# Editing a minibinder against an HTH TetR-type domain-containing protein

The binder covers a mostly helical surface of its target, an HTH TetR-type domain-containing protein, where hydrophobic patches lie beside charged side chains. All structures and outcomes here are computed predictions, not measurements.

Target: MVRRNDQRRAALVDAAIEVLAAQGARGLTFRAVDTEAAVPPGTASNYFANRDDLLTQAGARVYERLRPDEETIARQRTAGRDRDAYVRLMRELVDRVASFRTGYLALLELRLEATRRPGLRAVLTERVREDVAANVAYHEASGLPGDAMAVKLLILALNWLIVEQLTLPDVFTEEERDRLVTAAVERIVVPDGPDRD

Starting binder: MPFFGYNYDLIYEVRDALAEFTEKNSVEDLKEVVAELLEKFSPEAAEEYRKAFDEVIEENRKSGGKMSMSELRFAALSAALKAIYRHDR

Co-folded model of the target and the binder:
Amino acid sequence: MVRRNDQRRAALVDAAIEVLAAQGARGLTFRAVDTEAAVPPGTASNYFANRDDLLTQAGARVYERLRPDEETIARQRTAGRDRDAYVRLMRELVDRVASFRTGYLALLELRLEATRRPGLRAVLTERVREDVAANVAYHEASGLPGDAMAVKLLILALNWLIVEQLTLPDVFTEEERDRLVTAAVERIVVPDGPDRD
Amino acid sequence: MPFFGYNYDLIYEVRDALAEFTEKNSVEDLKEVVAELLEKFSPEAAEEYRKAFDEVIEENRKSGGKMSMSELRFAALSAALKAIYRHDR
Repeated sequence: MVRRNDQRRAALVDAAIEVLAAQGARGLTFRAVDTEAAVPPGTASNYFANRDDLLTQAGARVYERLRPDEETIARQRTAGRDRDAYVRLMRELVDRVASFRTGYLALLELRLEATRRPGLRAVLTERVREDVAANVAYHEASGLPGDAMAVKLLILALNWLIVEQLTLPDVFTEEERDRLVTAAVERIVVPDGPDRD
Repeated sequence: MPFFGYNYDLIYEVRDALAEFTEKNSVEDLKEVVAELLEKFSPEAAEEYRKAFDEVIEENRKSGGKMSMSELRFAALSAALKAIYRHDR
């Protein structure tokens, strides 16, 4: 029962992500989720207290689905730790995140909803802060060049590059996007300073 | 967006445990709840975390104890993240 309820909940949350991406936040209803998940009407209302709860769980689920898979982790473990390796890691990142189109579009919808929903805003703020902290902690422990500020700047730059690609894809050519990823790393990740301590 | 891969299941356990702490809870209990989770994963990670978080506690005490529980939870999470990464193989 508990394990089946978790699987059913995850499927409904995944359906909510698809509804958000396809129909926007105003299209996100329990009925739309039931239809998207191909479950009987009324199913989603058994798993979520209200729409805020559904929005919150959708946001968390996108972050779970953005995690690198084991093959990606293995490549990262064996990758070099110089600037050229950093460029390759960030190109892989951009490809991986952009390939989850519906998740990223759903996050944009959720961010807009958060401006009007204090509970959702608090939860998403914590998730984003945790994501930043995880990226910084990895970087500081990994031997990659640059500092925590470089990581934060890369998050901002690459996040918007991905958003631009997914929303207004003709602003930059694919070749120009590749050059922008390289340039972002090269201009933001300076060689380690004399002393970060 | 997650740049890098690591043990997200353990990270989420730490996050969920930390979420229960409010201004009514003690900083030592907060320290220990995280340390106990890390101990099951790696005793070395737990020790690294304890050292790092003890420094946070001491710096906070020396500066007048102005860190909120929210700030202390985040500092604990950050210390735990680094320890988890360094000892995840």

The binder's N-terminal loop sets Met1 and Phe3 against target Leu93 and Ile155, while its first and fourth helices meet the surface nearby. Each mutant is made from, and compared with, the best design so far, called the working design.

## Gly5 to Ile, Tyr6 to Ile, Lys82 to Arg, Tyr85 to Asn

Where these edits are made, predicted affinity is preserved. In the binder's loop, Ile5 trades a backbone hydrogen bond to target Gln76 for contact with Ala134, and Ile6 reaches target Ile73, Arg77 and Tyr138. On helix 4, Arg82 keeps the salt bridge to target Glu140, and Asn85 still meets target Tyr138. Gains and losses may cancel.

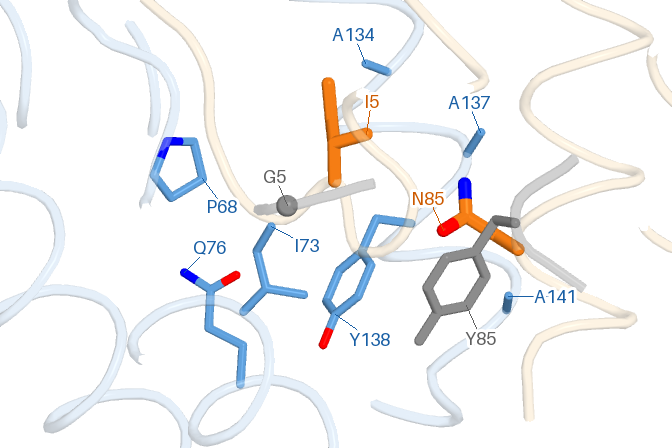
Tyr85 to Asn and Gly5 to Ile, with old side chains gray, new ones orange, and target residues including Gln76, Ala134 and Tyr138 blue. Only one of the repeated predictions is pictured each time, with dashes for its possible hydrogen bonds; the text goes by what most predictions agree on, which may be fewer bonds.

## Tyr6 to Met, Lys82 to Met

With these methionines, modelled binding holds steady. Binder residue 6 moves from target Ala134 to Arg77 and Tyr138. Met82 gives up the salt bridge to target Glu140 and rests against Ala137, suggesting that this bridge is replaceable here.

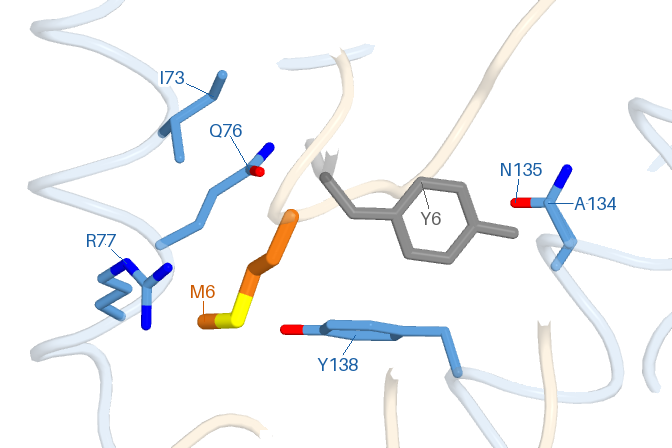
Tyr6 to Met, near target Arg77, Ala134 and Tyr138.

## Tyr6 to Ile, Asp9 to Glu

Put simply, this pair is predicted to make the binder stick more tightly. The pose shifts, and binder residue 6 leaves target Ala134 for Gln76, Leu89 and Tyr138, plausible company for a branched hydrophobic side chain. On helix 1, Glu9 lacks aspartate's salt bridge to target Arg67, while binder Arg73 gains one with target Glu126. Ile6 also appeared in a neutral mutant, so it cannot take sole credit. Both edits carry forward.

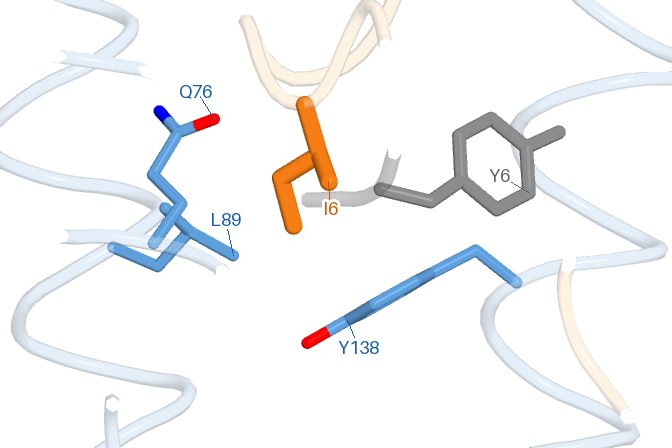
Tyr6 to Ile near target Gln76, Leu89 and Tyr138, with the old binder laid onto the new pose.

## Pro2 to Tyr, Ser78 to Ile

These edits are expected to leave the binder holding far less tightly. Binder Pro2 lies against target Leu66, and Ser78 on helix 4 only grazes target Ala133. The mutant cannot be placed reliably, so crowding by the larger side chains is only a guess.

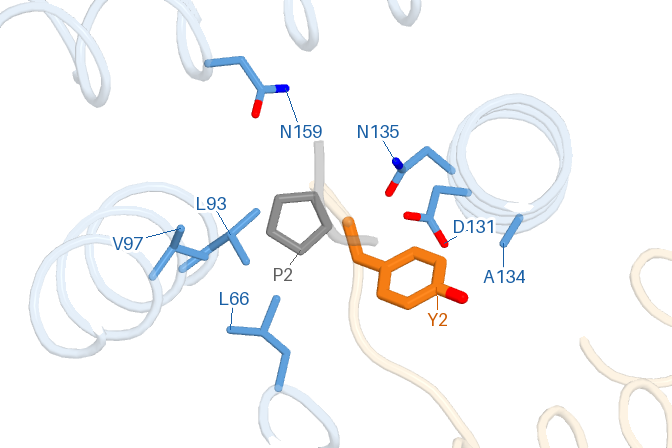
Pro2 to Tyr, laid onto the earlier pose near target Leu66, Asp131 and Asn135.

## Arg15 to Lys, Leu81 to Val

Where these edits are made, computed affinity climbs. Binder Lys15 keeps the salt bridge to target Asp131 without sitting near the positive Arg127. On helix 4, the shorter Val81 meets target Ala134, Ala137 and Tyr138, where leucine met Ala133 and Ala134. Less repulsion or a closer fit could explain the gain. Both edits join the working design.

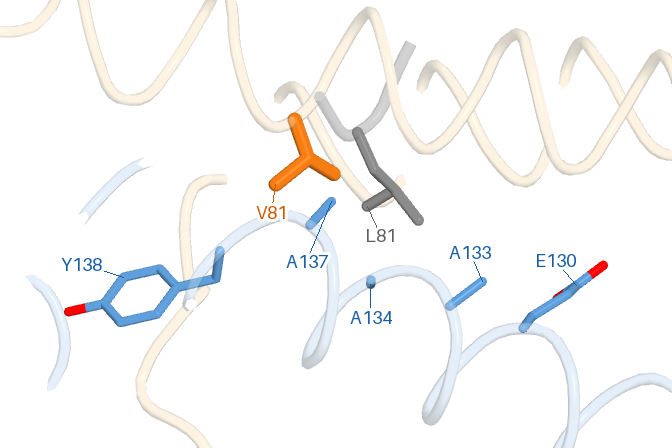
Leu81 to Val, facing target Ala134, Ala137 and Tyr138.

## Lys15 to Tyr, Tyr85 to Asp

With this pair, predicted binding weakens sharply. Binder residue 15 loses the charge that paired with target Asp131. Binder Tyr85, which by now contacts target Arg81, Tyr138, Ala141 and Ser142, gives way to a small acid. Either loss could matter, but the mutant has no dependable pose to inspect.

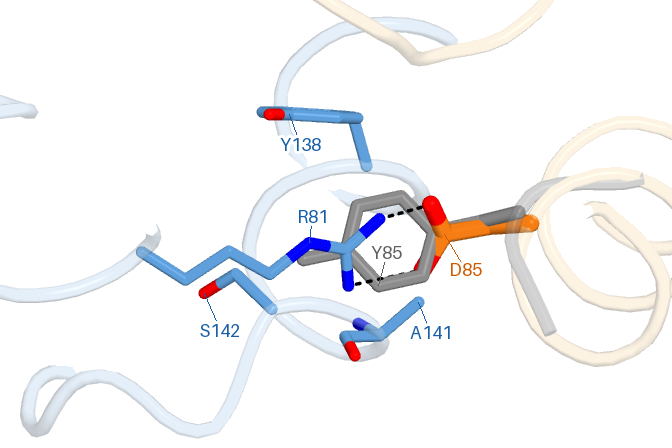
Tyr85 to Asp, near target Arg81, Tyr138, Ala141 and Ser142.

## Pro2 to Leu, Tyr12 to Gln

Put simply, these edits make the modelled binder stick more tightly. Binder residue 2 moves from target Leu66 to Asp131, and Gln12 on helix 1 lets go of target Arg67. Binder Met1 gains target Val97 and Ile162, and Phe3 gains target Leu154, so removing the rigid proline may help the loop settle. Both edits are kept.

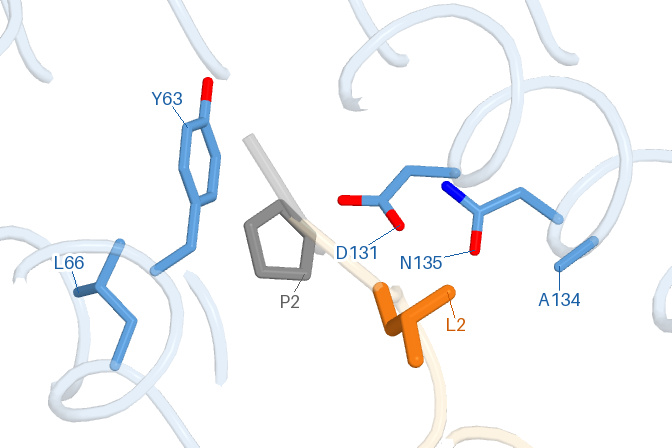
Pro2 to Leu, near target Leu66 and Asp131.

## Met1 to Arg, Glu9 to Asp, Tyr85 to Trp, Asp88 to Ala

The prediction is that this set leaves the binder far more loosely bound. Binder Arg1 abandons methionine's largely hydrophobic site around target Leu93 and Val97 for Leu66 and Tyr104, plausibly because burying a charge is costly. Binder Asp9 and Trp85 retain their predecessors' contacts, though Asp9 nears the like-charged target Glu70. Ala88 loses a salt bridge to target Arg77, so the blame may be shared.

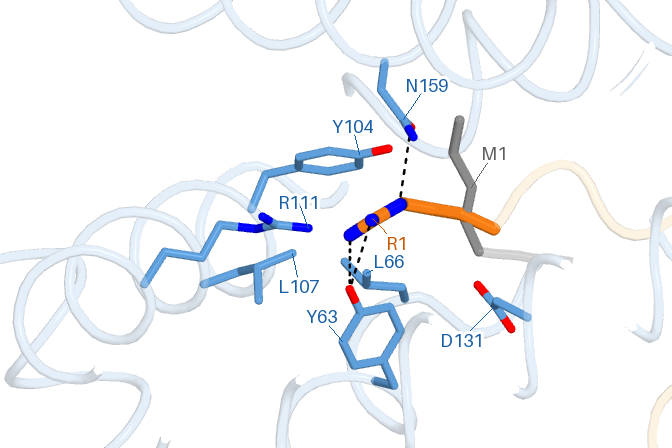
Met1 to Arg, near target Leu66, Tyr104 and Asp131.

## Val81 to Ile, Tyr85 to Asn

Where these helix 4 edits are made, predicted affinity drops steeply. Binder Ile81 loses target Tyr138, while Asn85 keeps only that partner. Asn85 appeared earlier in a neutral mutant, perhaps because tyrosine then had less contact to lose.

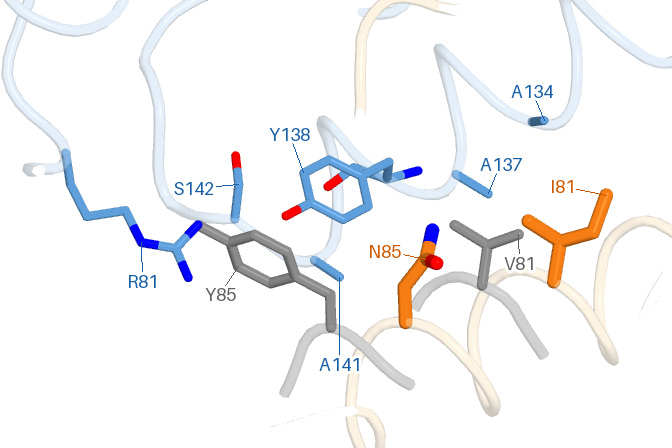
Tyr85 to Asn and Val81 to Ile, near target Arg81, Ala137 and Tyr138.

## Arg86 to Ile, Arg89 to Val

With these C-terminal edits, computed binding weakens greatly. Binder residue 86 leaves target Ala141, and Val89 cannot supply arginine's hydrogen bonds to the backbone of target Arg77 and Ala79. Removing a like charge near target Arg81 apparently does not compensate.

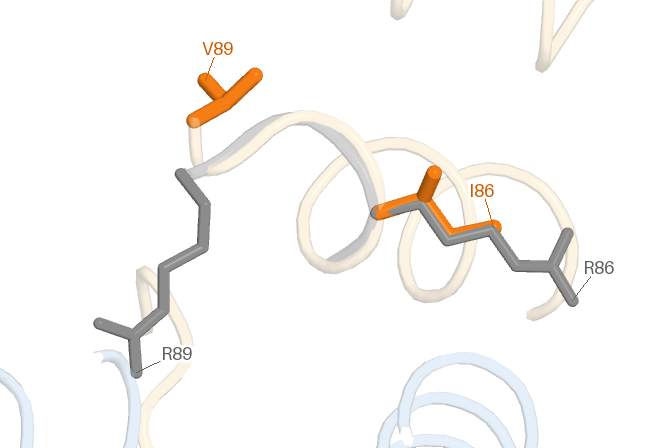
Arg89 to Val and Arg86 to Ile, with the old binder laid onto the new pose.

## Phe74 to Trp, Tyr85 to Arg

Put simply, this pair is expected to make the binder stick less tightly. On helix 4, the bulkier Trp74 exchanges target Glu126, Arg129 and Glu130 for Ala133. Binder Arg85 keeps much of tyrosine's packing but loses the backbone hydrogen bond with target Arg81, which its charge may repel.

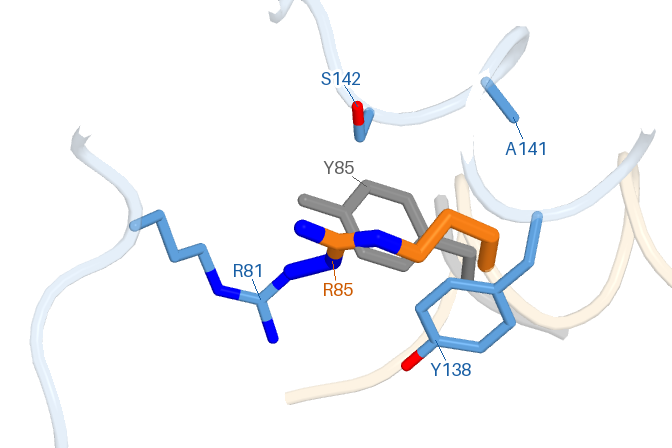
Tyr85 to Arg, near target Arg81, Tyr138 and Ser142.

## Ile6 to Met, Tyr85 to Leu

These edits leave the binder, as modelled, holding far less tightly. Binder Met6 retains target Gln76 and Arg77, whereas Leu85 loses target Arg81 and Ser142. This suggests that hydrophobicity cannot replace tyrosine's reach, though neither edit is tested alone.

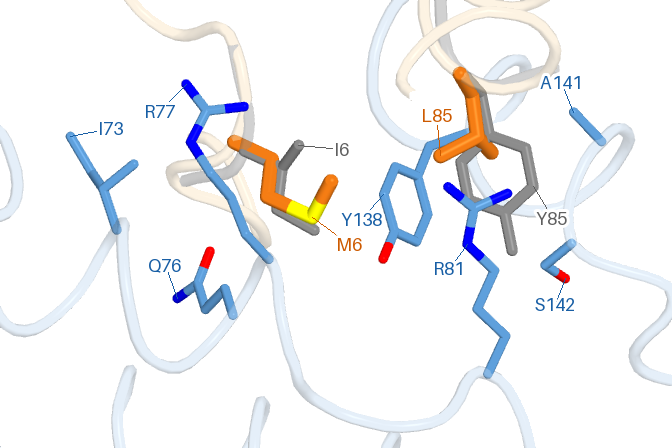
Tyr85 to Leu and Ile6 to Met, near target Gln76, Arg81 and Tyr138.

## Ile6 to Phe, Val81 to Tyr

Where these rings are introduced, computed affinity falls a long way. Binder Phe6 loses target Gln76 and Arg77 and only brushes Ile73 and Tyr138. Binder Tyr81 keeps target Ala134 but loses Ala137 and Tyr138. The rings may be too large for this pose.

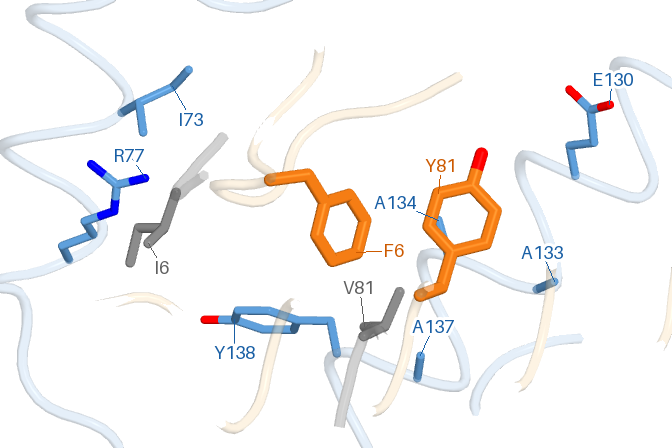
Val81 to Tyr and Ile6 to Phe, near target Ile73, Ala134 and Tyr138.

## Lys15 to Arg, Ala52 to Gly, Asn60 to Asp, Phe74 to Lys

With this set, predicted binding improves. Binder Lys74 forms a salt bridge with target Glu126, which phenylalanine merely touched, although the positive target Arg129 is close. Binder Ser70 gains a hydrogen bond to the same glutamate. The restored Arg15 pairs with target Glu130 as well as Asp131, again near Arg127. Residues 52 and 60 on helix 3 make no lasting contact before or after. Better charge pairing is a reasonable inference, and all four edits carry forward.

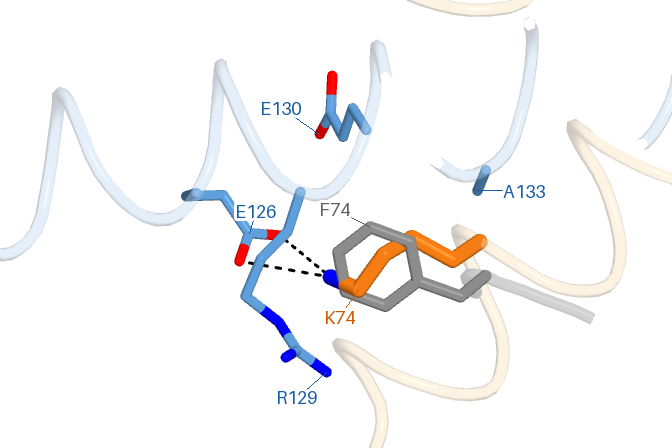
Phe74 to Lys, near target Glu126, Arg129, Glu130 and Ala133.

## Phe4 to Met, Lys82 to Met

Put simply, these methionines are predicted to make the binder stick far less tightly. They remove a loop ring lying on target Ala134 and Tyr138, and a charge paired with target Glu140. Met82 was tolerated earlier, which casts suspicion on losing Phe4, but the background has changed and this mutant's placement is uncertain.

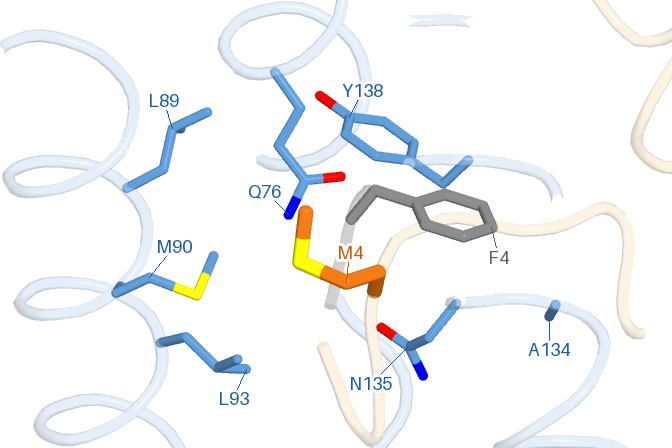
Phe4 to Met, near target Met90, Ala134 and Tyr138.

## Gly5 to Tyr, Ile6 to Gly

This pair is expected to leave the binder much more weakly attached. Binder Tyr5 reaches target Ala134 and Tyr138 but loses the backbone hydrogen bond to Gln76. Gly6 has no side chain to lay against target Gln76, Arg77 and Tyr138. Binder Met1 also loses target Leu93, suggesting a wider disturbance of the loop.

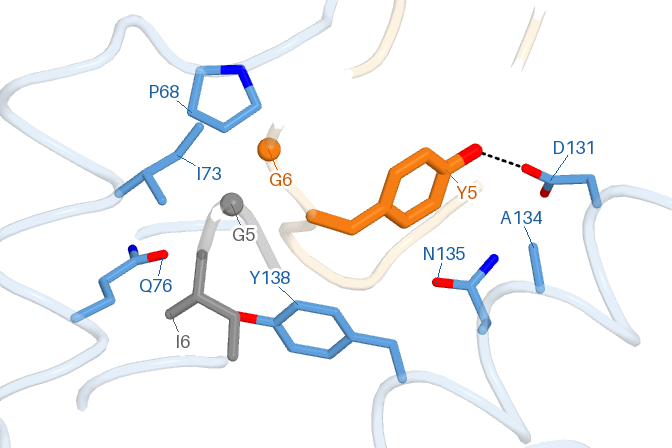
Gly5 to Tyr and Ile6 to Gly, near target Ile73, Gln76 and Tyr138.

## Ile6 to Gly, Gly65 to Lys, Leu77 to Phe, His87 to Tyr

Where these edits are made, modelled affinity plunges. Binder Gly6 again sheds isoleucine's contacts, and Phe77 on helix 4 keeps target Glu130 but loses Ala134. Binder residues 65 and 87 have no stable target partner either way. Gly6 recurring in a much weaker mutant suggests that this position needs a side chain.

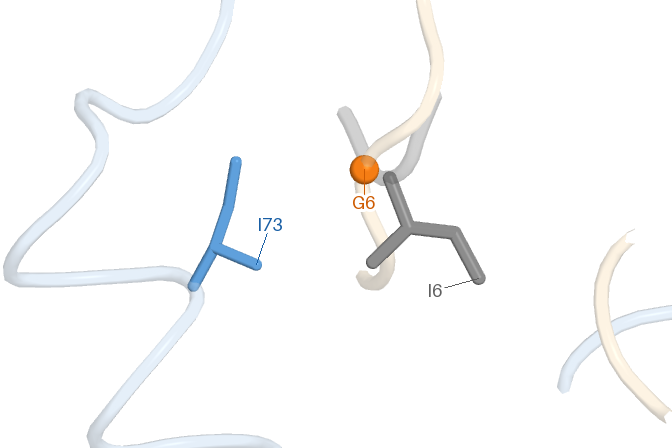
Ile6 to Gly near target Ile73, with the old binder laid onto the new pose.

## Met1 to Val, Phe3 to Met

With these loop edits, predicted binding holds steady. Binder Val1 keeps its backbone hydrogen bonds and its contact with target Leu93 and Val97, exchanging Asn159 for Tyr63. Met3 meets the same partners as phenylalanine. This site seems to accept several hydrophobic shapes, and the working design stays unchanged.

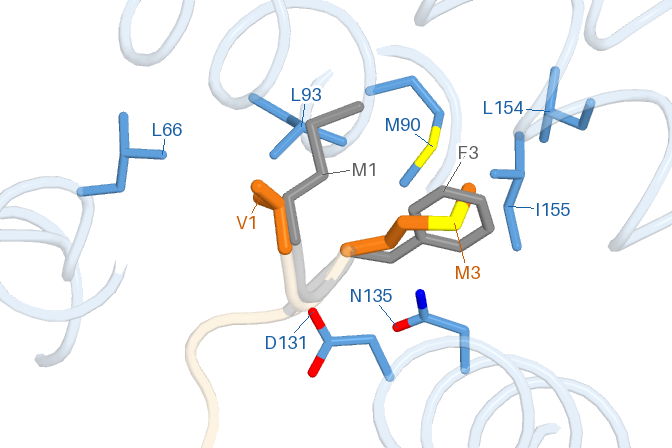
Phe3 to Met and Met1 to Val, near target Met90, Leu93 and Ile155.

## The resulting design

The best design, predicted to bind far better than the start, carries Pro2 to Leu, Tyr6 to Ile, Asp9 to Glu, Tyr12 to Gln, Ala52 to Gly, Asn60 to Asp, Phe74 to Lys and Leu81 to Val.

Final binder: MLFFGINYELIQEVRDALAEFTEKNSVEDLKEVVAELLEKFSPEAAEEYRKGFDEVIEEDRKSGGKMSMSELRKAALSAAVKAIYRHDR

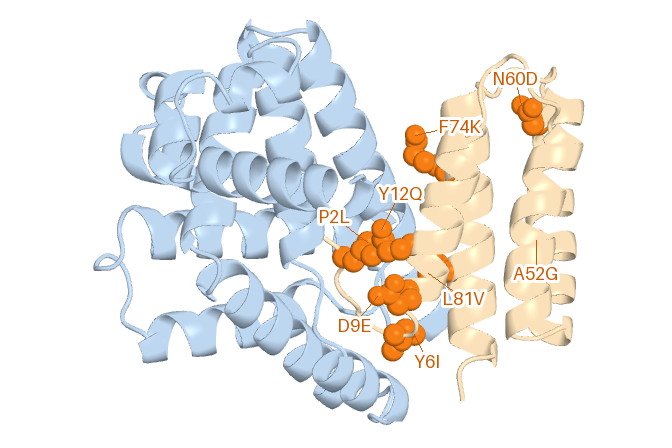
The final complex, with the target pale blue, the binder pale orange and changed side chains as orange spheres.

## What this target wants

Because edits always come in groups, single-position preferences are inferences. In the binder's loop, the predictions favor hydrophobic residues at 1 and 3 against the patch around target Leu93, with backbone hydrogen bonds to target Asp131 and Asn135. They also favor binder Leu2, Phe4, Gly5 and a branched Ile6.

On the binder's helices, they favor positive residues at 15, 73 and 74 facing target Glu126, Glu130 and Asp131. A compact Val81 suits target Ala134 and Ala137, and Tyr85 spans target Arg81 and Tyr138.

They disfavor a charge on the side chain of binder residue 1, glycine at 6, rings at 6 and 81 together, and replacing Tyr85 once it is broadly engaged. Stripping the binder's tail of the polar side chains that hold target Arg77 also accompanies much weaker predicted binding.